# Fitting an antibody to the strands of a UPF0033 domain

The exposed strands of a protein pose a mixed chemical problem. Nonpolar side chains lie beside charged ones, and any polar group that a binder removes from water needs a new partner. The target here, a UPF0033 domain-containing protein from Alphaproteobacteria, offered such a site, with leucines, valines and threonines set among aspartates and lysine.

The binder was an antibody Fv. A script made one swap at a time in the best design so far, called the reference. All structures and outcomes were computed, and none was tested at the bench.

Target sequence: MENTPNGLLDAQGLKCPLPVLRARKSIRSIEIGAMLTVLATDPAAPDDFKAFCDQAGHELISSKDVDGVITITLRRGR

Starting Fv: VH: QVQLKESGPGLVAPSQSLSITCTVSGFSLSKEFFHWVRQPPGKGLEWLGVIIVDDIIVYNSALMSRVSISKDNSKSQVFLKMKSLQTDDTAMYYCARDLRIKGRPQINMAYWGQGTSVTVSS VL: QAVVTQESALTTSPGETVTLTCRSSTGAVTDADNVNWVQEKPDHLFTGLIGGRSSRAPGVPARFSGSLIGDKAALTITGAQTEDEAIYFCALLLGNQWVFGGGTKLTVL

A model of the two together, with the target as the first chain:
């Protein structure tokens, strides 16, 4: 409970569909209920990850663009 | 020039806690990514974690129950705390900063501090 | 547990081309993997050379290049110089965390 494992996927510089393809692989390496933090620079990434979470049964926690780096946090649902 | 300087206690008794401060000069920290890495004597490097935007932190999973990373933007400082130290936590401890390159993948851990030595001994 | 493997030591001569490799225990290193190369000089002087597999940090000489060779990441020094004598670490983002190789000690004689 205290330190839910966090995963990291650095997808900066990758274009659609690569960030989501890598996230599909990476999220399998964390436990259900744990969070994956994705770093992206493709402006399509927020929408792509919302669709990914909806279809794959994960939860999109947040998406924030800071100085051209989009930080997406999602929770593995299944 | 951007500089990173670690400062820590030097000597720590077993079972006690460690606090190390990385002071950053010549740059604002609010949007920068900072890693902590250690190197035990005669051994390779071990990544401890990274703090990124909005204080989001990703830890080395093997150590995450004992490690805490934080920062204070107003003081230009990044902190590493570890609890329940044992003799195998003896190491040089480093902070390192990513370098962002517009339009290209960033250089992770591009700039390193000089490191600070921590010895865990009774 | 993911392990990153590098040659423990290599020897070269000034003017020669030398290639250091970096292998992951979890599978092939591919074009989309995050690969970083870090140089350590005496005394504990660490500098990032290469990120994103092949991007050089500013100020890093053009003789340093990053690539893939087969299923491994590679750092090539084309025309090695005596000042390149150092320990070189690769780091791979594996299992959602950075994993360093054991480092390659490069001797330039």
């Amino acid at each position: 409970m205290e330190n839910t494992p966090n995963g990291l996927l650095d997808a900066q510089g990758l274009k659609c569909p690569l960030p989501v393809l890598r996230a599909r692989k990476s999220i399998r390496s964390i436990e259900i209920g744990a969070m994956l933090t994705v770093l992206a620079t493709d402006p399509a990434a927020p929408d792509d990850f919302k669709a990914f979470c909806d279809q794959a049964g994960h939860e999109l926690i947040s998406s924030k663009d800071v100085d051209g780096v989009i930080t997406i946090t999602l929770r593995r649902g299944r | 020039q951007v500089q990173l300087k670690e400062s820590g206690p030097g000597l720590v008794a077993p079972s006690q806690s460690l606090s190390i401060t990385c002071t950053v000069s010549g740059f604002s920290l609010s949007k920068e990514f900072f890693h902590w890495v250690r190197q035990p004597p005669g051994k390779g490097l071990e990544w401890l974690g990274v703090i990124i935007v909005d204080d989001i932190i990703v830890y080395n999973s093997a150590l995450m129950s004992r490690v805490s990373i934080s920062k204070d933007n107003s003081k230009s400082q990044v902190f590493l705390k570890m609890k329940s130290l044992q003799t195998d936590d003896t190491a040089m401890y480093y902070c390192a900063r990513d370098l962002r390159i517009k339009g290209r993948p960033q250089i992770n851990m591009a700039y390193w501090g000089q490191g600070t030595s921590v010895t865990v001994s009774s | 547990q993911a392990v990153v493997t590098q040659e423990s030591a290599l020897t070269t001569s000034p003017g020669e081309t030398v290639t250091l490799t970096c292998r992951s225990s979890t599978g092939a290193v591919t074009d989309a993997d995050n690969v970083n190369w870090v140089q350590e000089k005496p005394d504990h002087l660490f500098t990032g050379l290469i990120g994103g597999r092949s991007s050089r940090a500013p100020g890093v000489p053009a003789r340093f290049s990053g690539s893939l060779i087969g299923d491994k990441a590679a750092l090539t020094i084309t025309g090695a110089q005596t000042e390149d004598e150092a320990i070189y670490f690769c780091a791979l983002l594996l299992g959602n965390q950075w994993v360093f190789g054991g480092g390659t000690k490069l001797t330039v004689l």

Residues are numbered sequentially along each chain, without an antibody numbering scheme. Binder residues are labeled heavy or light.

## 1. Tryptophan in place of heavy Val58

For this binder, tryptophan in place of heavy Val58 was predicted to hinder binding, and the starting design remained the reference. The valine, in CDR-H2, had rested against target Asn6, Gly7 and Leu8 or close beside them, touching Asn6 and Leu8 directly. The variant could not be placed reliably on the target, so its contacts were unknown. The large indole ring may have needed more room than this spot allowed.

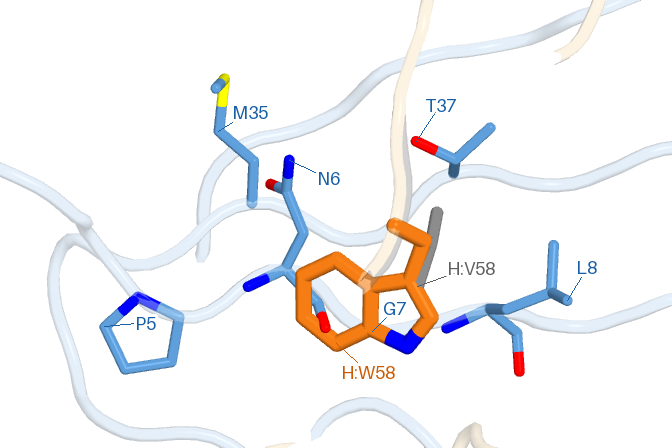
Tryptophan (orange) in place of heavy Val58 (gray), with the variant laid onto the earlier pose beside target Pro5 through Leu8, Met35 and Thr37 (blue). The close-ups each come from a single predicted structure, whose polar contacts are dashed; only those that persist from model to model count as bonds in the text.

## 2. Lysine in place of heavy Ile56

Per the model, lysine in place of heavy Ile56 probably did not alter affinity, and the swap was not kept. This CDR-H2 isoleucine had only grazed target Thr37, Thr71 and Thr73. Lysine settled against target Thr71, while light Asn34 lost its packing against target Asp10. Lysine carries its charge at the end of a long hydrocarbon stem, which could plausibly stand in for isoleucine.

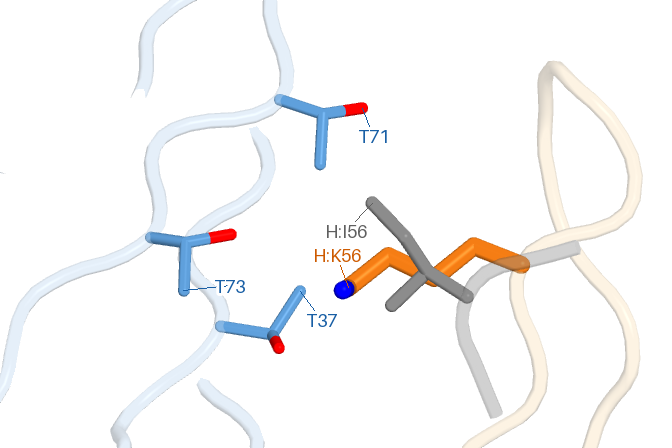
Lysine in place of heavy Ile56, with target Thr37, Thr71 and Thr73.

## 3. Glutamate in place of heavy Asp54

With glutamate in place of heavy Asp54, predicted affinity climbed, and this variant became the reference. Both acids, in CDR-H2, lay against target Lys64 and formed a salt bridge with it.

The differences appeared elsewhere. Heavy Val58 reached target Gly7, heavy Tyr59 met target Asn3, and the backbone of heavy Val67 hydrogen-bonded to that same asparagine. Light Ala32 left target Arg22. Glutamate's extra methylene may have let the Fv shift while keeping the charge pair intact.

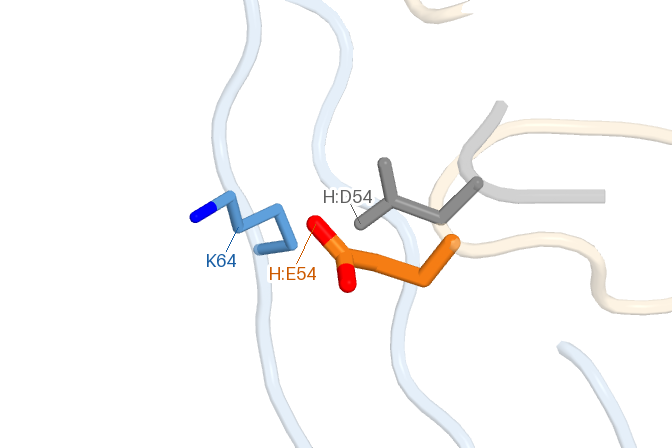
Glutamate in place of heavy Asp54, with target Lys64.

## 4. Tyrosine in place of light Asn34

When tyrosine was modeled in place of light Asn34, the complex was greatly destabilized, so the asparagine stayed. From CDR-L1 it had hydrogen-bonded to target Asp10, whereas the variant gave no trustworthy arrangement of the complex. Tyrosine can also donate a hydrogen bond, but its hydroxyl sits much farther from the backbone, probably too far out to serve the same carboxylate.

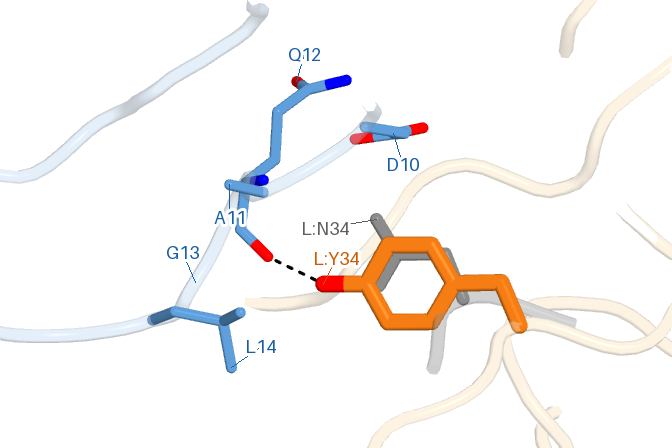
Tyrosine in place of light Asn34, with target Asp10 through Leu14.

## 5. Isoleucine in place of light Leu94

Next to the reference, the variant with isoleucine in place of light Leu94 was predicted to bind far better, and it was carried forward. Neither side chain at this CDR-L3 position touched the target consistently, and the only contact change was that heavy Gln106 came away from target Gln12. The contacts did not explain the gain. Branching closer to the backbone might have steadied the loop, but that was conjecture.

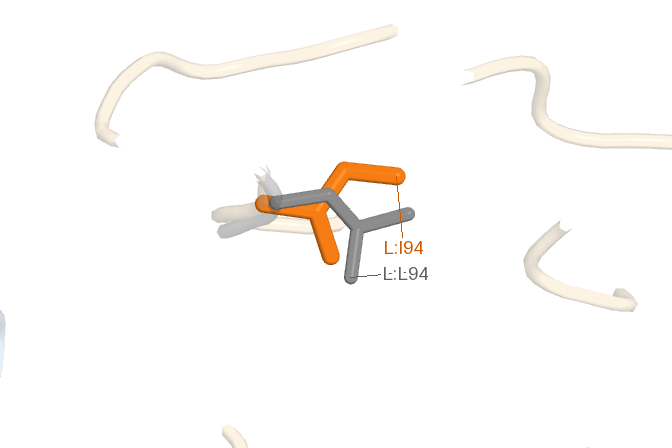
Isoleucine in place of light Leu94, with no target residue near enough to draw.

## 6. Glutamate in place of heavy Ile56

For this binder, glutamate in place of heavy Ile56 severely hindered predicted binding and was discarded. By now the isoleucine sat against target Thr37 and Thr71, and with glutamate no dependable pose emerged. Since lysine had been tolerated in an earlier reference, simply carrying a charge seemed an incomplete explanation. Glutamate has a shorter nonpolar stem, and it would also have added a negative charge beside heavy Glu54 and Asp55.

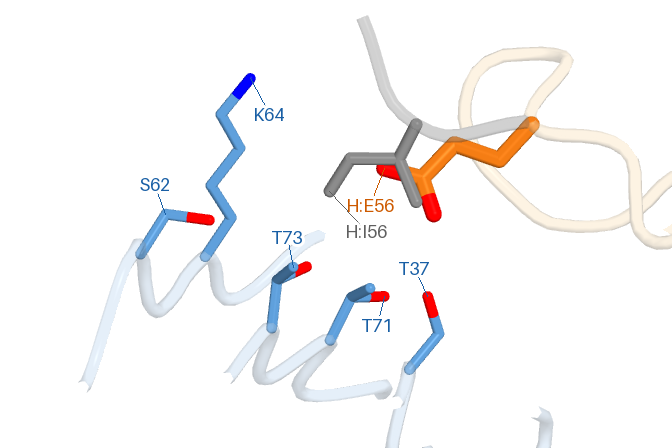
Glutamate in place of heavy Ile56, with target Thr37, Ser62, Lys64, Thr71 and Thr73.

## 7. Leucine in place of heavy Val53

According to the model, leucine in place of heavy Val53 probably left affinity unchanged, and the reference stood. This CDR-H2 position traded contact with target Val66 for contact with target Lys64. Meanwhile heavy Lys31 picked up target Val66, heavy Ile52 met target Leu39, and light Asn34 packed against target Asp10. The larger side chain seemed to redistribute packing without a net benefit.

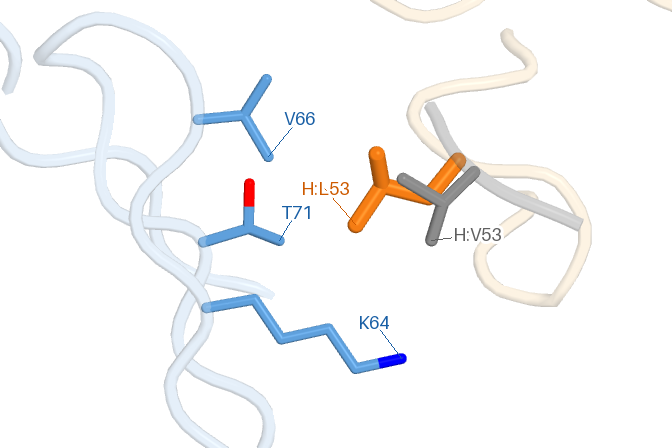
Leucine in place of heavy Val53, with target Lys64, Val66 and Thr71.

## 8. Glutamine in place of heavy Val58

With glutamine in place of heavy Val58, computed affinity fell steeply, and valine was retained. It had lain along target Asn6, Gly7 and Leu8, but the glutamine variant's position on the target was uncertain. Both an aromatic and a polar replacement had now fared poorly. Each was longer than valine, suggesting that this close approach to the target strand called for a compact side chain.

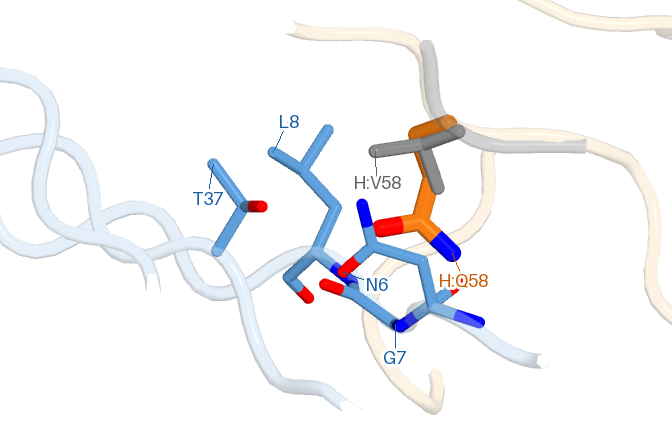
Glutamine in place of heavy Val58, with the variant laid onto the earlier pose beside target Asn6, Gly7, Leu8 and Thr37.

## 9. Leucine in place of light Gln97

When leucine was modeled in place of light Gln97, the complex was destabilized, and the swap was dropped. The CDR-L3 glutamine had just brushed target Leu8, and leucine made no lasting contact. A nonpolar side chain near a target leucine therefore did not guarantee packing. So small a contact change left the loss largely unexplained.

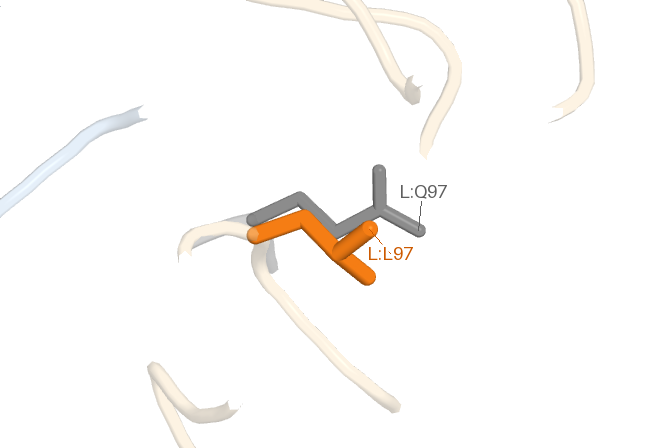
Leucine in place of light Gln97, with no target residue within drawing range.

## 10. Histidine in place of light Asn96

Compared with the reference, the variant with histidine in place of light Asn96 was predicted to bind far better, and it became the new reference. Both residues, in CDR-L3, touched target Gly7 and shared a backbone-to-backbone hydrogen bond with target Leu8.

Histidine gave up asparagine's hydrogen bond to target Ser29 but added packing against target Ser26, on the helix, and Leu36, on a strand. Its flat ring probably filled the space between them more fully, which can be worth more than a hydrogen bond that water readily replaces.

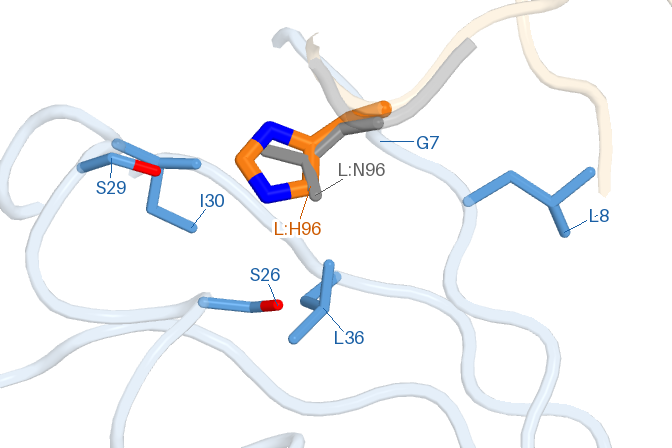
Histidine in place of light Asn96, with target Gly7, Leu8, Ser26, Ser29, Ile30 and Leu36.

## 11. Aspartate in place of heavy Lys31

In this binder, aspartate in place of heavy Lys31 was predicted to hinder binding greatly, so lysine remained. The CDR-H1 lysine had leaned on target Asp67. Aspartate merely skimmed target Val66, and heavy Phe33 lost its contact with that valine. Reversing the charge beside a target carboxylate likely turned attraction into repulsion.

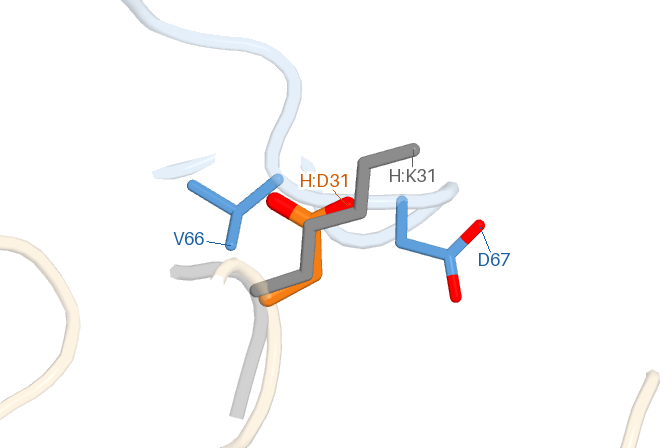
Aspartate in place of heavy Lys31, with target Val66 and Asp67.

## 12. Leucine in place of heavy Ile52

Per the model, leucine in place of heavy Ile52 probably lowered affinity, and it was not adopted. The CDR-H2 isoleucine had packed against target Thr71, whereas leucine made only glancing contact with target Leu8, Thr37 and Thr71. Heavy Val53 and Glu54 gained packing against target Thr71 and Lys64, respectively, but heavy Ile56 lost target Thr71 and heavy Phe33 lost target Val66. Because the two side chains are isomers, shape was the likely cause.

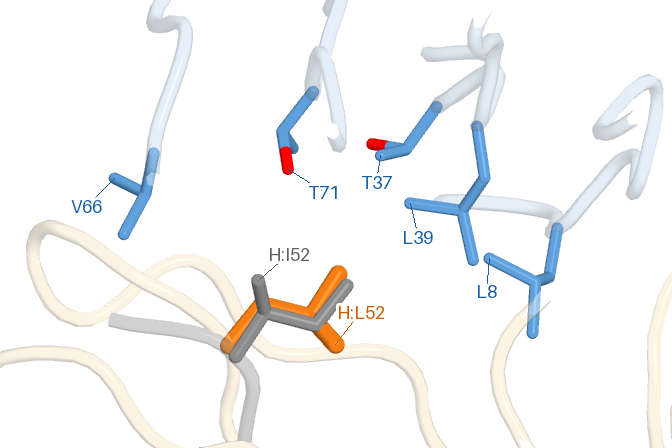
Leucine in place of heavy Ile52, with target Leu8, Thr37, Leu39, Val66 and Thr71.

## 13. Asparagine in place of heavy Ile107

With asparagine in place of heavy Ile107, predicted affinity dropped sharply, and the reference held. The CDR-H3 isoleucine had no persistent target contact, while asparagine hydrogen-bonded to target Asp10. Heavy Lys31 also gained a salt bridge to target Asp67, and heavy Glu54 packed against target Lys64.

However, heavy Phe33 lost target Val66 and Val69, and heavy Val53 moved from target Val66 to Thr71. The new polar bonds apparently could not repay the lost nonpolar packing, which isoleucine may have supported from within the Fv.

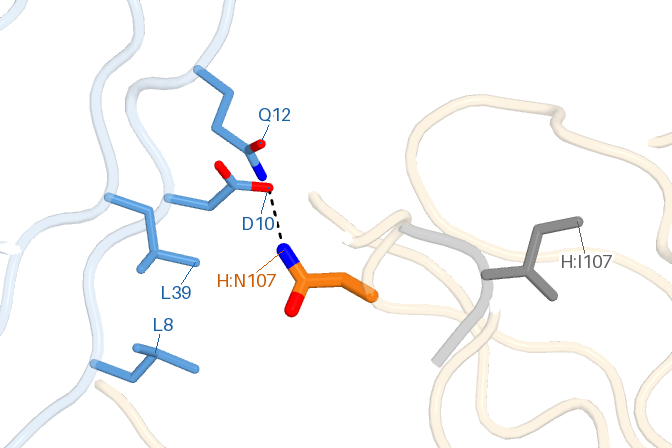
Asparagine in place of heavy Ile107, with the old binder laid onto the new pose beside target Leu8, Asp10, Gln12 and Leu39.

## 14. Histidine in place of heavy Gln106

When histidine was modeled in place of heavy Gln106, the complex was essentially unaffected in stability, and glutamine was kept. This CDR-H3 residue had lightly touched target Gln12, Leu39 and Val69, and histidine did likewise with Gln12 and Val69, as might suit a peripheral position. Heavy Phe33 lost target Val66 here too, so that loss alone was unlikely to explain the earlier setbacks.

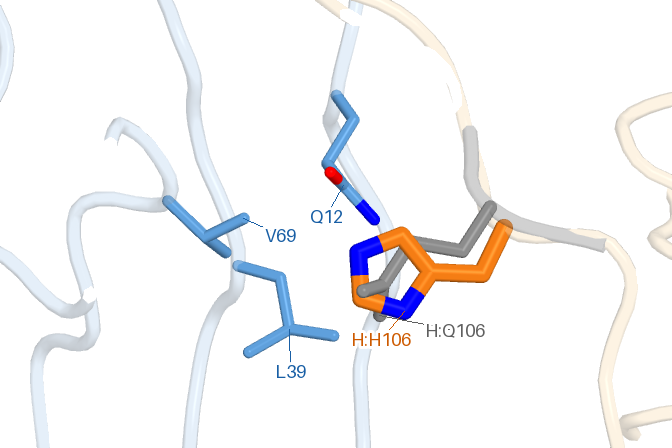
Histidine in place of heavy Gln106, with target Gln12, Leu39 and Val69.

## 15. Arginine in place of heavy Asp55

Next to the reference, the variant with arginine in place of heavy Asp55 was predicted to bind far worse and was set aside. The CDR-H2 aspartate had formed a salt bridge with target Lys64, but arginine found no steady partner. Heavy Phe33 lost target Val66 and Val69, and heavy Val53 also lost target Val66, although light His96 gained a hydrogen bond to the backbone of target Leu8. Facing the lysine with a like charge probably loosened the neighboring packing as well.

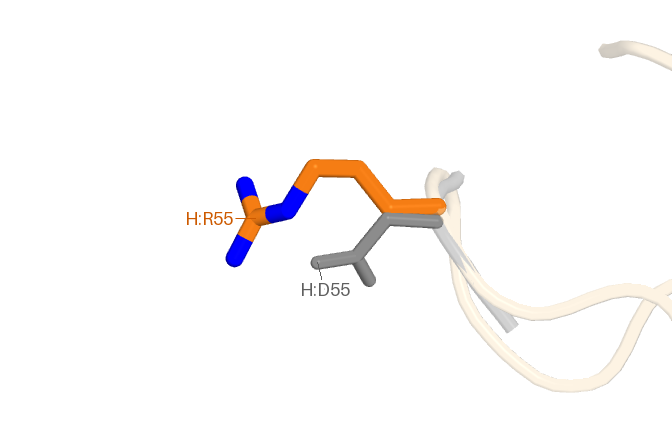
Arginine in place of heavy Asp55, with the old binder laid onto the new pose and no target residue near enough to draw.

## 16. Methionine in place of light Leu93

For this binder, methionine in place of light Leu93 strongly hindered computed binding, and leucine stayed. The CDR-L3 leucine had covered target Leu8 and Asp10, of which methionine kept only Leu8. Elsewhere, heavy Gln106 gained packing and a backbone hydrogen bond with target Gln12, and light Asp33 formed a salt bridge with target Arg22. These additions apparently did not make up for trading a branched side chain for a slender, flexible one.

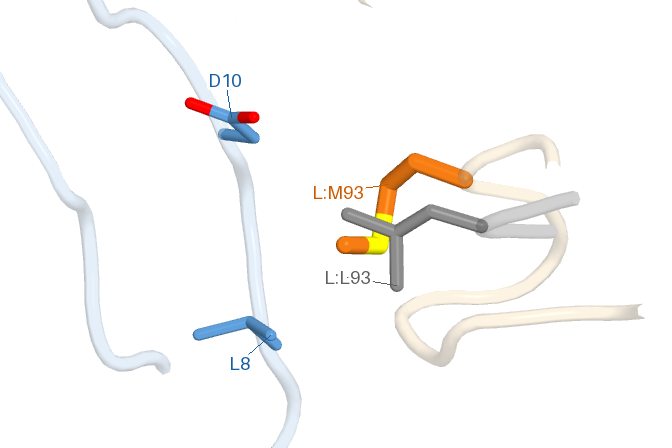
Methionine in place of light Leu93, with target Leu8 and Asp10.

## 17. Asparagine in place of heavy Ile56

Per the model, asparagine in place of heavy Ile56 probably lowered affinity a great deal, and it was not kept. Isoleucine's packing against target Thr37 and Thr71 gave way to a hydrogen bond with Thr37 and contact with target Met35. Heavy Ile52, Arg100 and Gln106 gained contacts with target Thr37, Val66 and Gln12, respectively. However, heavy Lys31 left target Asp67, and heavy Phe33 left target Val66 and Val69.

Taken with the lysine and glutamate variants, this suggested that the position needed enough hydrocarbon to lie against target Thr71.

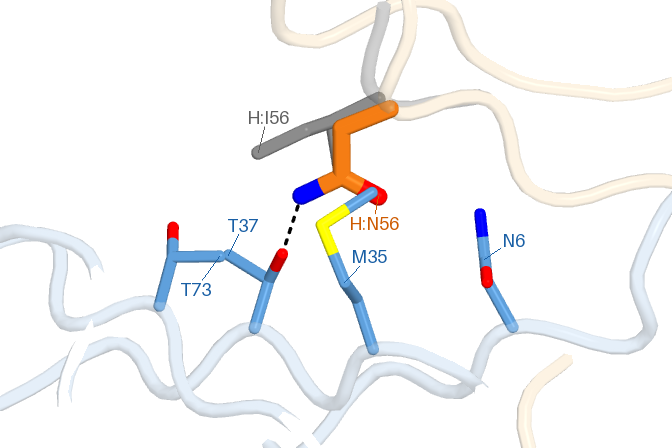
Asparagine in place of heavy Ile56, with the old binder laid onto the new pose beside target Asn6, Met35, Thr37 and Thr73.

## The resulting design and what the target favored

The best design was variant 10, which carried glutamate in place of heavy Asp54, isoleucine in place of light Leu94 and histidine in place of light Asn96. It was predicted to bind far better than the start, and its interface was modeled with confidence.

Final Fv: VH: QVQLKESGPGLVAPSQSLSITCTVSGFSLSKEFFHWVRQPPGKGLEWLGVIIVEDIIVYNSALMSRVSISKDNSKSQVFLKMKSLQTDDTAMYYCARDLRIKGRPQINMAYWGQGTSVTVSS VL: QAVVTQESALTTSPGETVTLTCRSSTGAVTDADNVNWVQEKPDHLFTGLIGGRSSRAPGVPARFSGSLIGDKAALTITGAQTEDEAIYFCALLIGHQWVFGGGTKLTVL

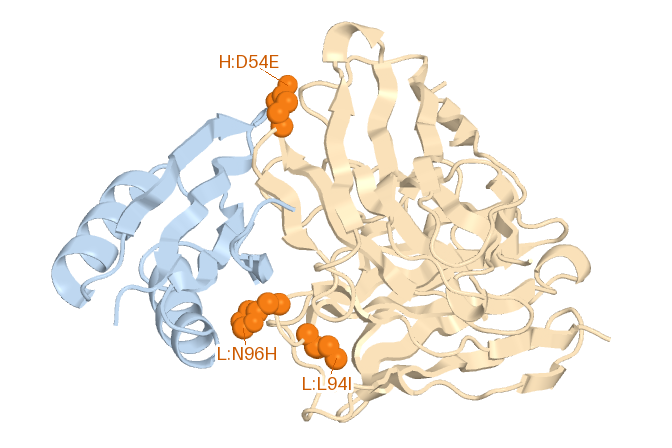
The whole final complex, with the target pale blue, the binder pale orange and the side chains that differ from the start as orange spheres.

Along the target strand from Asn6 to Asp10, the predictions favored a close fit. That meant compact valine at heavy 58, branched leucine at light 93 and a short hydrogen-bond donor, asparagine, at light 34. Heavy Ile57 and light His96 supplied backbone hydrogen bonds, and the histidine also reached target Ser26 and Leu36.

Across target Thr37, Leu39, Val66, Val69 and Thr71, they favored nonpolar cover from heavy Phe33, Ile52, Val53 and Ile56, with leucine tolerated at heavy 53 and lysine at heavy 56. Complementary charges bordered this patch: heavy Lys31 and Arg100 lay by target Asp67, and heavy Asp55 paired with target Lys64. Heavy Glu54, heavy Ile107 and light Ile94 were also preferred to the alternatives tried, although none made a steady target contact in the final complex.

The predictions disfavored longer side chains at heavy 58 and light 34, charge reversals at heavy 31 and 55, glutamate or asparagine at heavy 56, and the reshaping of heavy Ile52 or light Leu93. New hydrogen bonds and salt bridges were a poor trade when they came at the expense of established nonpolar packing.